Designing a minibinder for small redox-active disulfide protein 2

The target was small redox-active disulfide protein 2, from the Terrabacteria group.

Target sequence: MNIKVLGSGCKNCTTVEKNVKEALQQLNLQGDVEKVTDFKSIAEYGVMKTPGLVVNDKVVASGKVPTVDEIKSLLAK

Starting binder sequence: SRREEYAREFLREEVVRLVVRKGRAQGLSFHEIVEGQFEQVIEQVEDPDERYRRRVRRRIERAVRRRMAA

Co-folded model of the target and the binder:
């Protein structure tokens, strides 16, 4: 499972990363969590507002900080 | 300076073109595209004053408007 957190490393982006790691732990899932901070790369995903969350190359959230429970639902699909 | 580096990176032709293309494909307005990019650039700057914020916004607006008109 490949997970990317898109953003400049702001507080909200760090919170998304923390929530993703917690969601993975609660689901007993293994996943690589990568941070993407380059403006060109973020735009290539089509994310216009950060933080962005990409799961297996699909943008599942942008411009918000999903809760752990929201992320668990996104990962279960 | 650090301020100039952040603005220069965003204002690269390839970045602006990509942002406009993706934003229009999503049905975003000019203002929505500009605001999103403005927020991303401003996040990189510690304690930006009013003059700097207005300058950055104007530069982004001009770059985006030019691409959307083309």
């Amino acid at each position: 499972m490949n997970i990317k957190v898109l953003g400049s490393g702001c507080k909200n982006c760090t919170t998304v990363e923390k929530n993703v790691k917690e969601a993975l732990q609660q689901l007993n899932l293994q996943g690589d969590v990568e941070k993407v901070t380059d403006f060109k790369s973020i735009a290539e995903y089509g994310v216009m507002k950060t933080p962005g969350l990409v799961v297996n190359d699909k943008v599942v959230a942008s411009g918000k900080v999903p809760t752990v429970d929201e992320i668990k639902s996104l990962l279960a699909k | 300076s650090r301020r100039e580096e952040y603005a220069r990176e965003f204002l690269r032709e390839e970045v602006v073109r990509l942002v406009v293309r993706k934003g229009r494909a999503q049905g975003l307005s000019f203002h929505e595209i500009v605001e999103g990019q403005f927020e991303q650039v401003i996040e990189q700057v510690e304690d930006p004053d009013e003059r700097y914020r207005r300058r950055v916004r104007r530069r982004i607006e001009r770059a985006v408007r030019r691409r959307m008109a083309a």

All structures and effects on binding were predicted from computer models of the interface, not measured.

1. The first design made Q37I and Q40I in binder helix 3. Q37 had grazed target M48, while Q40 had hydrogen-bonded to the M48 backbone and rested against target T50. The pair was predicted to be harmful, and the starting sequence remained the working design. No reliable bound structure emerged, so contacts could not explain the loss.

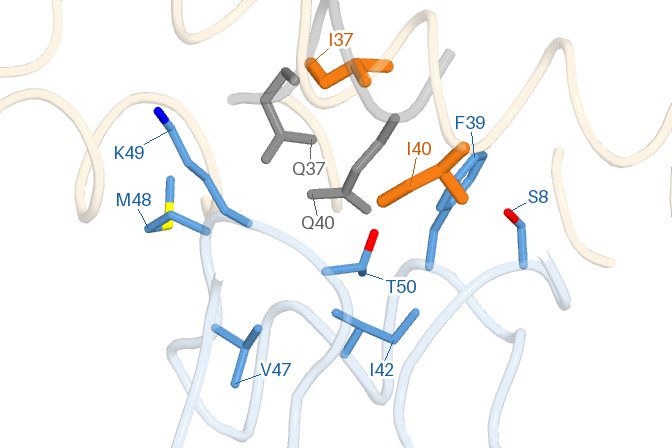
Q37I and Q40I near target F39, M48 and T50, with old side chains gray, new ones orange and target residues blue. Only one of the repeated predictions is pictured each time, with dashes for its possible hydrogen bonds; the text goes by what most predictions agree on, which may be fewer bonds.

2. This design combined L28V in a binder loop with E39P, E43D and Q44Y in helix 3. L28 had lain against target M48, E39 had brushed target K49, E43 had met target C10, and Q44 had hydrogen-bonded to target S8. The set was predicted to be harmless, with no clear gain, and was not kept. Y44 contacted target S8 and G9, and binder Q40 gained a backbone hydrogen bond to S8, perhaps offsetting the contacts that faded at the other mutated positions.

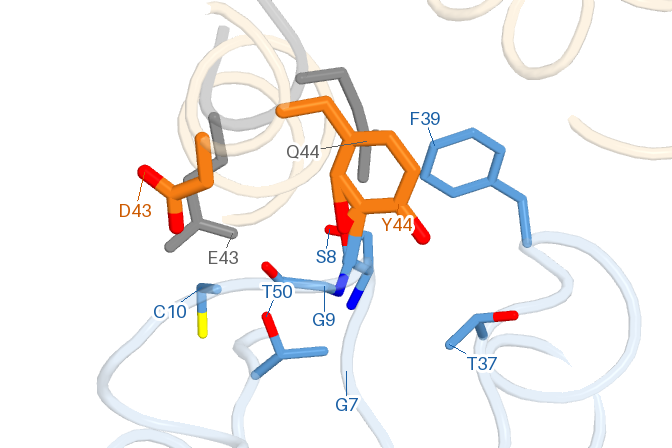
Q44Y and E43D beside target S8, G9 and C10.

3. F10A in helix 1 and Q44A in helix 3 shortened two binder side chains. F10 had made only slight contact with target F39, and Q44 had hydrogen-bonded to target S8. The mutations were predicted to be helpful and entered the working design. A10 sat against target F39, while A44 only grazed S8. A small side chain may have let helix 1 fit closer to the aromatic ring, though neither mutation was tested alone.

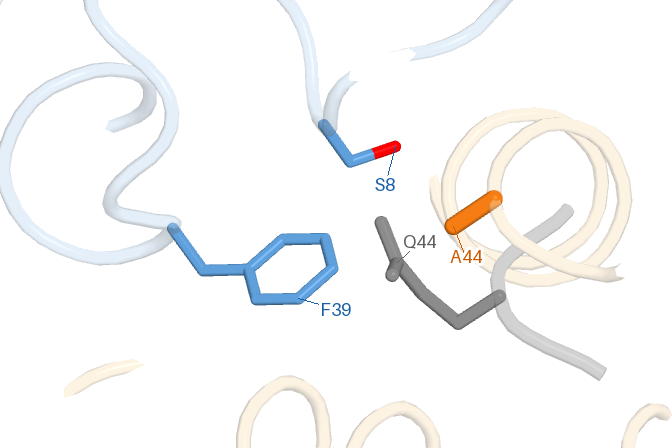
Q44A with target S8 and F39.

4. E35Q and E39D altered two helix 3 glutamates near target K49, with which E35 had formed a salt bridge and E39 a faint contact. The change was predicted to be harmless but was not adopted. Neither new residue held a steady contact, suggesting that the salt bridge contributed little, as is common for ion pairs exposed to water.

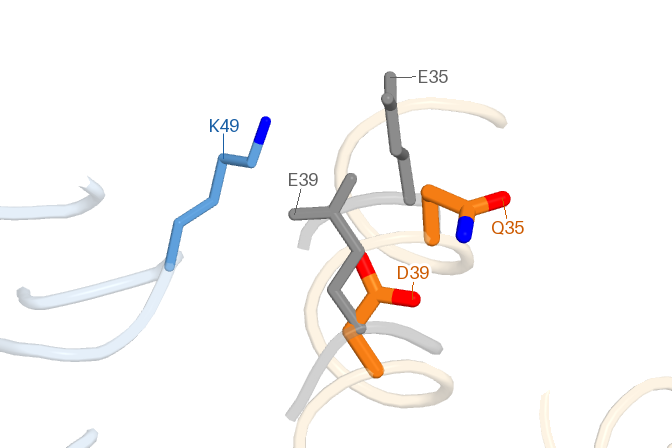
E35Q and E39D near target K49.

5. E14D and L18I in helix 2 accompanied Q40I. E14 had formed a salt bridge with target K40, L18 had touched target K40 and E44, and Q40 had hydrogen-bonded to target S8 and M48. Together they were predicted to be harmless, and the working design stayed unchanged. D14 kept the salt bridge, I18 also reached target A43, and I40 lay against target F39 and T50. Added nonpolar contact may have balanced the lost hydrogen bonds.

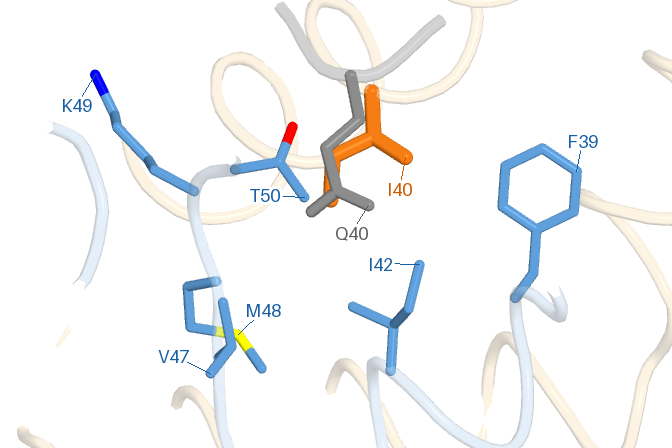
Q40I among target F39, I42, M48 and T50.

6. V19Y enlarged a helix 2 residue that had skimmed target A43 and M48, while E43S shortened the binder side chain resting on target C10. This design was predicted to be harmful and was dropped. Y19 pressed against A43 and M48, but S43 made only glancing contacts. Either the bulky ring or the weakened contact with C10 could have been responsible.

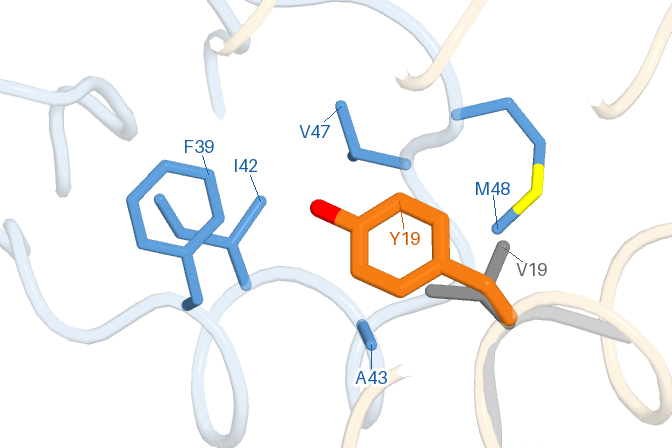
V19Y facing target A43 and M48.

7. L18Y, Q26V and A44Q came together. In helix 2, L18 had contacted target K40 and E44, and Q26 had hydrogen-bonded to the backbone of target G46; in helix 3, A44 had grazed target S8. The combination was predicted to be very harmful and was discarded. The binder could not be placed reliably, so any explanation was tentative: tyrosine may have been too large, and a valine side chain could not hydrogen-bond.

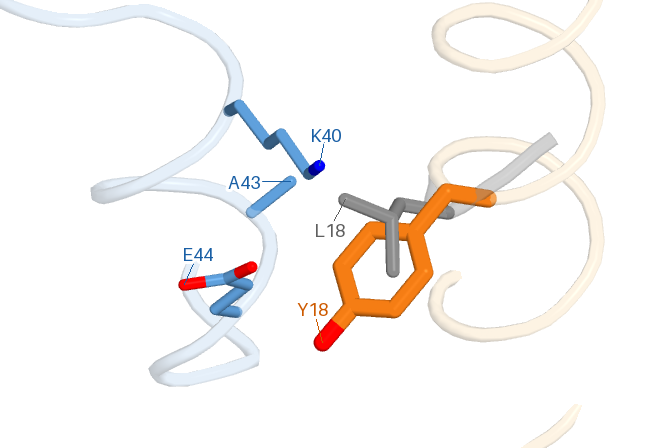
L18Y with target K40, A43 and E44.

8. The binder received Y6Q in helix 1, along with V19M, E39I and E43K. Y6 had lightly touched target F39, as had V19 target A43 and M48, and E39 target K49; E43 had rested on target C10. The set was predicted to be harmful and was not kept. M19 and I39 made fuller contact, and K43 exchanged C10 for a hydrogen bond to the backbone of target T50. Removing negative charge and adding lysine near target K49 may have outweighed those gains.

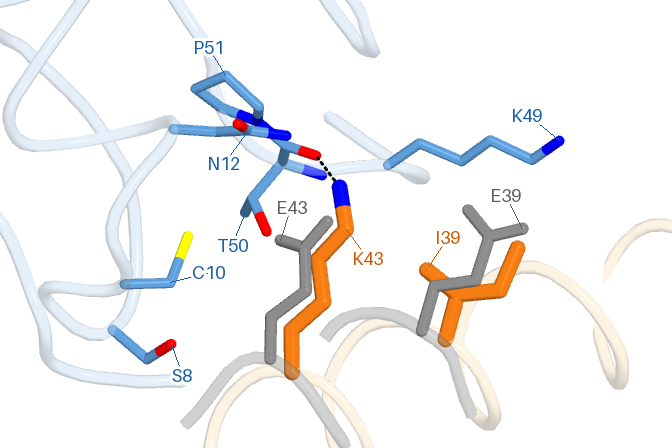
E43K and E39I near target C10, K49 and T50.

9. Y6L was paired with V15D in helix 2. Y6 had brushed target F39, and V15 had nestled against target F39 and K40. The pair was predicted to be very harmful and was rejected. No dependable complex was modelled, but placing a carboxylate against an aromatic ring would plausibly have cost it hydration, even with a lysine nearby.

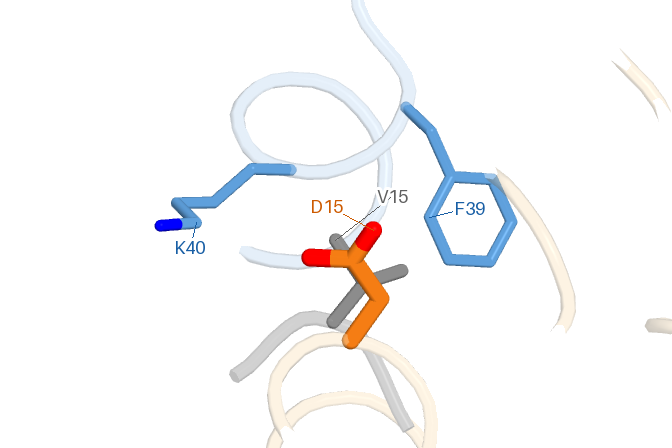
V15D beside target F39 and K40.

10. G36N, Q40D and E43F all fell in helix 3. G36 had grazed target M48 and K49, Q40 had hydrogen-bonded to target S8 and M48, and E43 had touched target C10. These mutations were predicted to be harmful and were left behind. N36 now hydrogen-bonded to the M48 backbone, D40 traded its own bond there for one to target T50, and F43 stayed on C10. Partly burying the aspartate beside target F39 may have cost more than the new bonds returned.

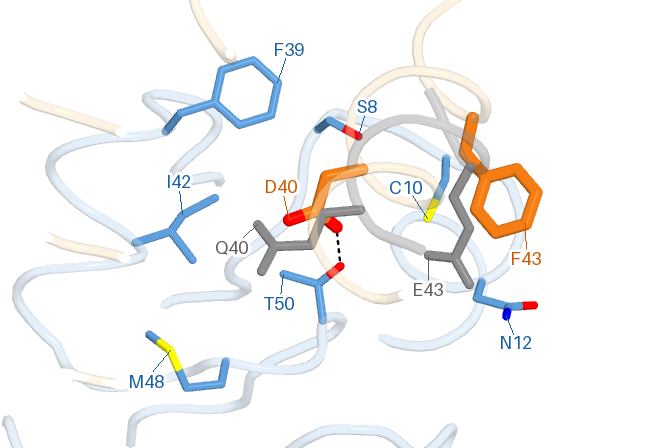
Q40D and E43F among target S8, C10, F39 and T50.

11. V19L and E39Q changed two binder residues with marginal contacts, V19 to target A43 and M48, and E39 to target K49. They were predicted to be harmless and were not carried forward. L19 met A43 and M48 more fully, while Q39 remained peripheral, so extra contact at position 19 seemed to offer little.

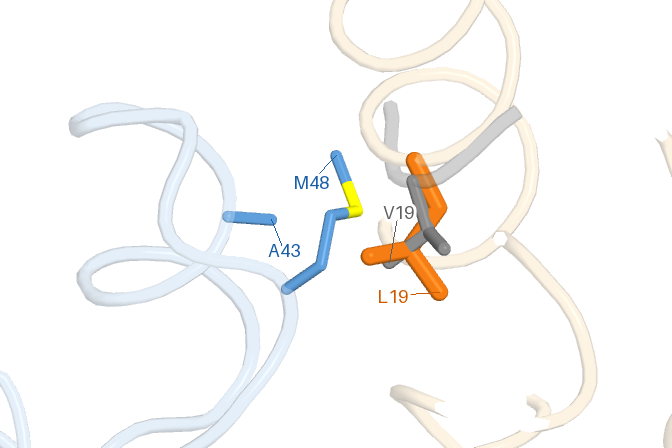
V19L next to target A43 and M48.

12. A7M changed a helix 1 residue with no lasting target contact, and L18I reshaped the binder side chain lying on target K40 and E44. Predicted to be helpful, both joined the working design. M7 still made no steady contact, whereas I18 added target A43. Isoleucine's branching may have suited this helical surface, but L18I had brought no net gain in design 5, so an indirect effect of M7 remained possible.

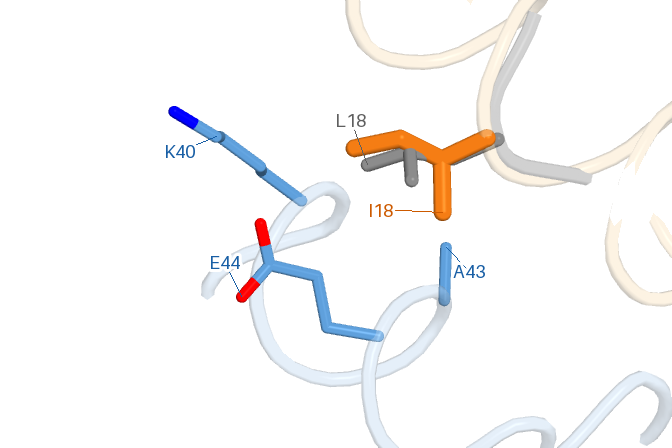
L18I against target K40, A43 and E44.

13. This design made Y6L, Q40M and, at the binder's C terminus, A70Q. Y6 had skimmed target F39, Q40 had hydrogen-bonded to target S8 and M48, and A70 had lacked a steady partner. The set was predicted to be helpful and became part of the working design. L6 settled on target F39, and M40 reached target F39, I42 and T50 while keeping the backbone hydrogen bond to S8. Q70 stayed clear of the interface, so better nonpolar coverage around F39 was the likeliest reason.

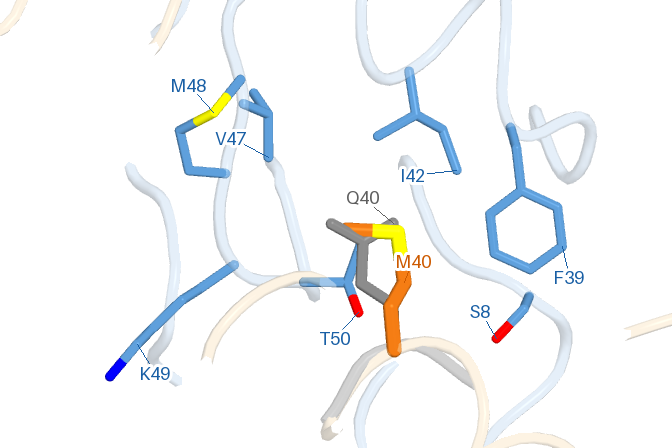
Q40M among target S8, F39, I42 and T50.

14. E14D shortened the binder's salt-bridge partner for target K40, and M40I replaced the methionine spanning target F39, I42 and T50. The pair was predicted to be harmless, and the working design stood. D14 retained the salt bridge, while I40 gave up target S8 and I42 for M48 and K49. Other contacts shifted too, including a new salt bridge from binder R21 to target E44, and the gains and losses apparently cancelled.

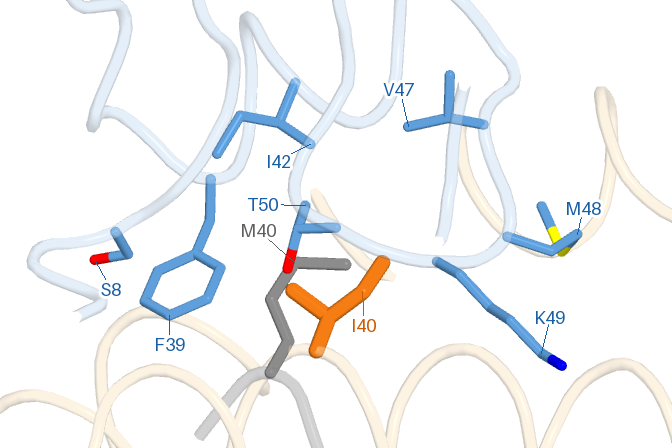
M40I with target F39, I42, M48, K49 and T50.

15. E14D and V19A in helix 2 were combined with G36S and Q37R in helix 3. E14 had paired with target K40, and the other three had each grazed target M48. The combination was predicted to be helpful, and all four entered the working design. S36 lay against M48 and hydrogen-bonded to its backbone, D14 kept its salt bridge, and A19 and R37 made light contacts. The serine's bond may have helped, despite binder R12 approaching the like charge of target K40, but no mutation was isolated.

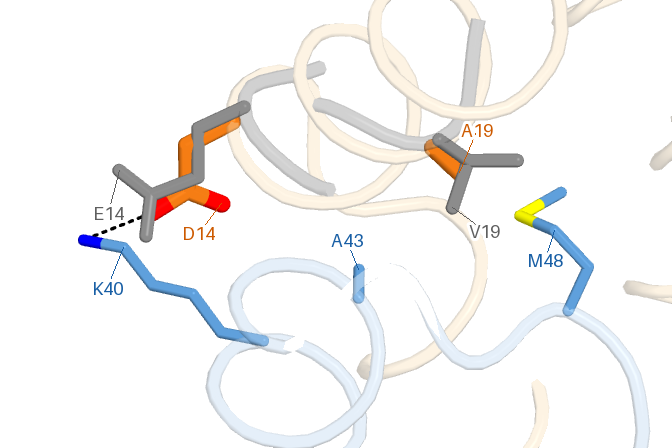
E14D and V19A near target K40, A43 and M48.

16. The binder next took I18M, A19L, K22G and R37M. I18 had covered target K40, A43 and E44, and K22 in helix 2 had touched target G46 and hydrogen-bonded to the E44 backbone; A19 and R37 had brushed A43. This design was predicted to be very harmful and was discarded. M18 kept the same partners and L19 gained contact, but G22 lost the lysine's interactions, M37 disengaged, and binder M40 left target I42 and M48. Glycine was a plausible cause, since it removed a hydrogen bond and tends to destabilize helices.

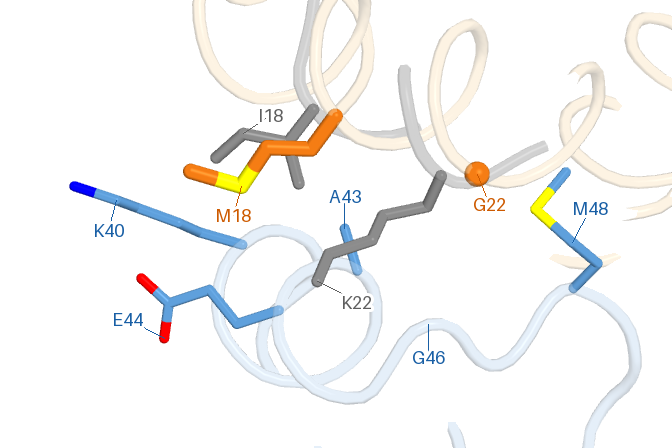
I18M and K22G along target K40, A43, E44 and G46.

17. A19M and L28Y enlarged binder residues around target M48, which A19 had skimmed and L28 had leaned on. They were predicted to be very harmful and were not kept. Both new residues had the same partners as before, but binder M40 lost target F39. The local contacts explained little, although added bulk may have shifted the binder.

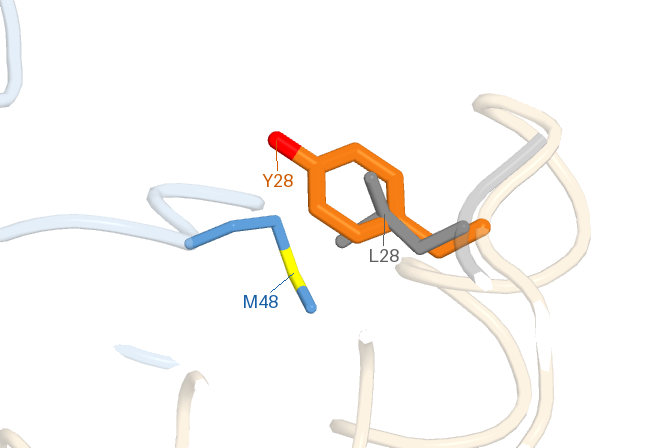
L28Y beside target M48.

18. A10N, M40I and E43D were tried together. A10 had sat on target F39, M40 had engaged target S8, F39, I42, M48 and T50, and E43 had touched target C10 and hydrogen-bonded to T50. The set was predicted to be harmful, leaving the working design unchanged. N10 and D43 preserved their contacts, but I40 retained only F39. Isoleucine had been tolerated there in designs 5 and 14, so the cost may have come from its altered surroundings or from polar N10 against the ring.

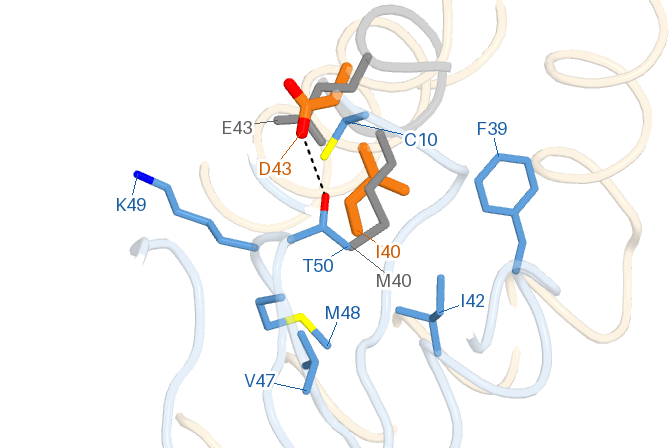
M40I and E43D near target C10, F39, M48 and T50.

The best design overall was design 15, which was predicted to bind far better than the start. It carried Y6L, A7M, F10A, E14D, L18I, V19A, G36S, Q37R, Q40M, Q44A and A70Q.

Final binder sequence: SRREELMREALREDVVRIAVRKGRAQGLSFHEIVESRFEMVIEAVEDPDERYRRRVRRRIERAVRRRMAQ

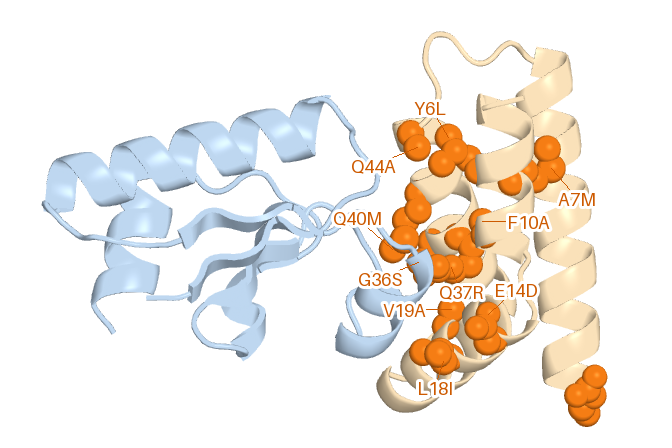
The final complex, with the target pale blue, the binder pale orange and side chains that differ from the start as orange spheres.

The predictions favored nonpolar side chains around target F39, supplied by binder L6, A10, V15 and M40. Methionine at position 40 also reached target I42, M48 and T50, whereas designs with isoleucine there at best broke even. Along the target's helix, the favored arrangement was isoleucine at binder position 18 and an acidic residue, either aspartate or glutamate, at position 14 opposite target K40.

Around this core, the favored design hydrogen-bonded to the target's backbone, with binder K22, Q26 and S36 meeting target E44, G46 and M48, respectively. It also kept binder L28 on target M48, binder E43 by target C10 and T50, and small residues at positions 19 and 44. The predictions disfavored designs with aspartate at binder position 15 or 40, tyrosine at 18, 19 or 28, or no hydrogen-bonding side chain at 22 or 26. Because mutations always came in groups, each of these preferences remained an inference.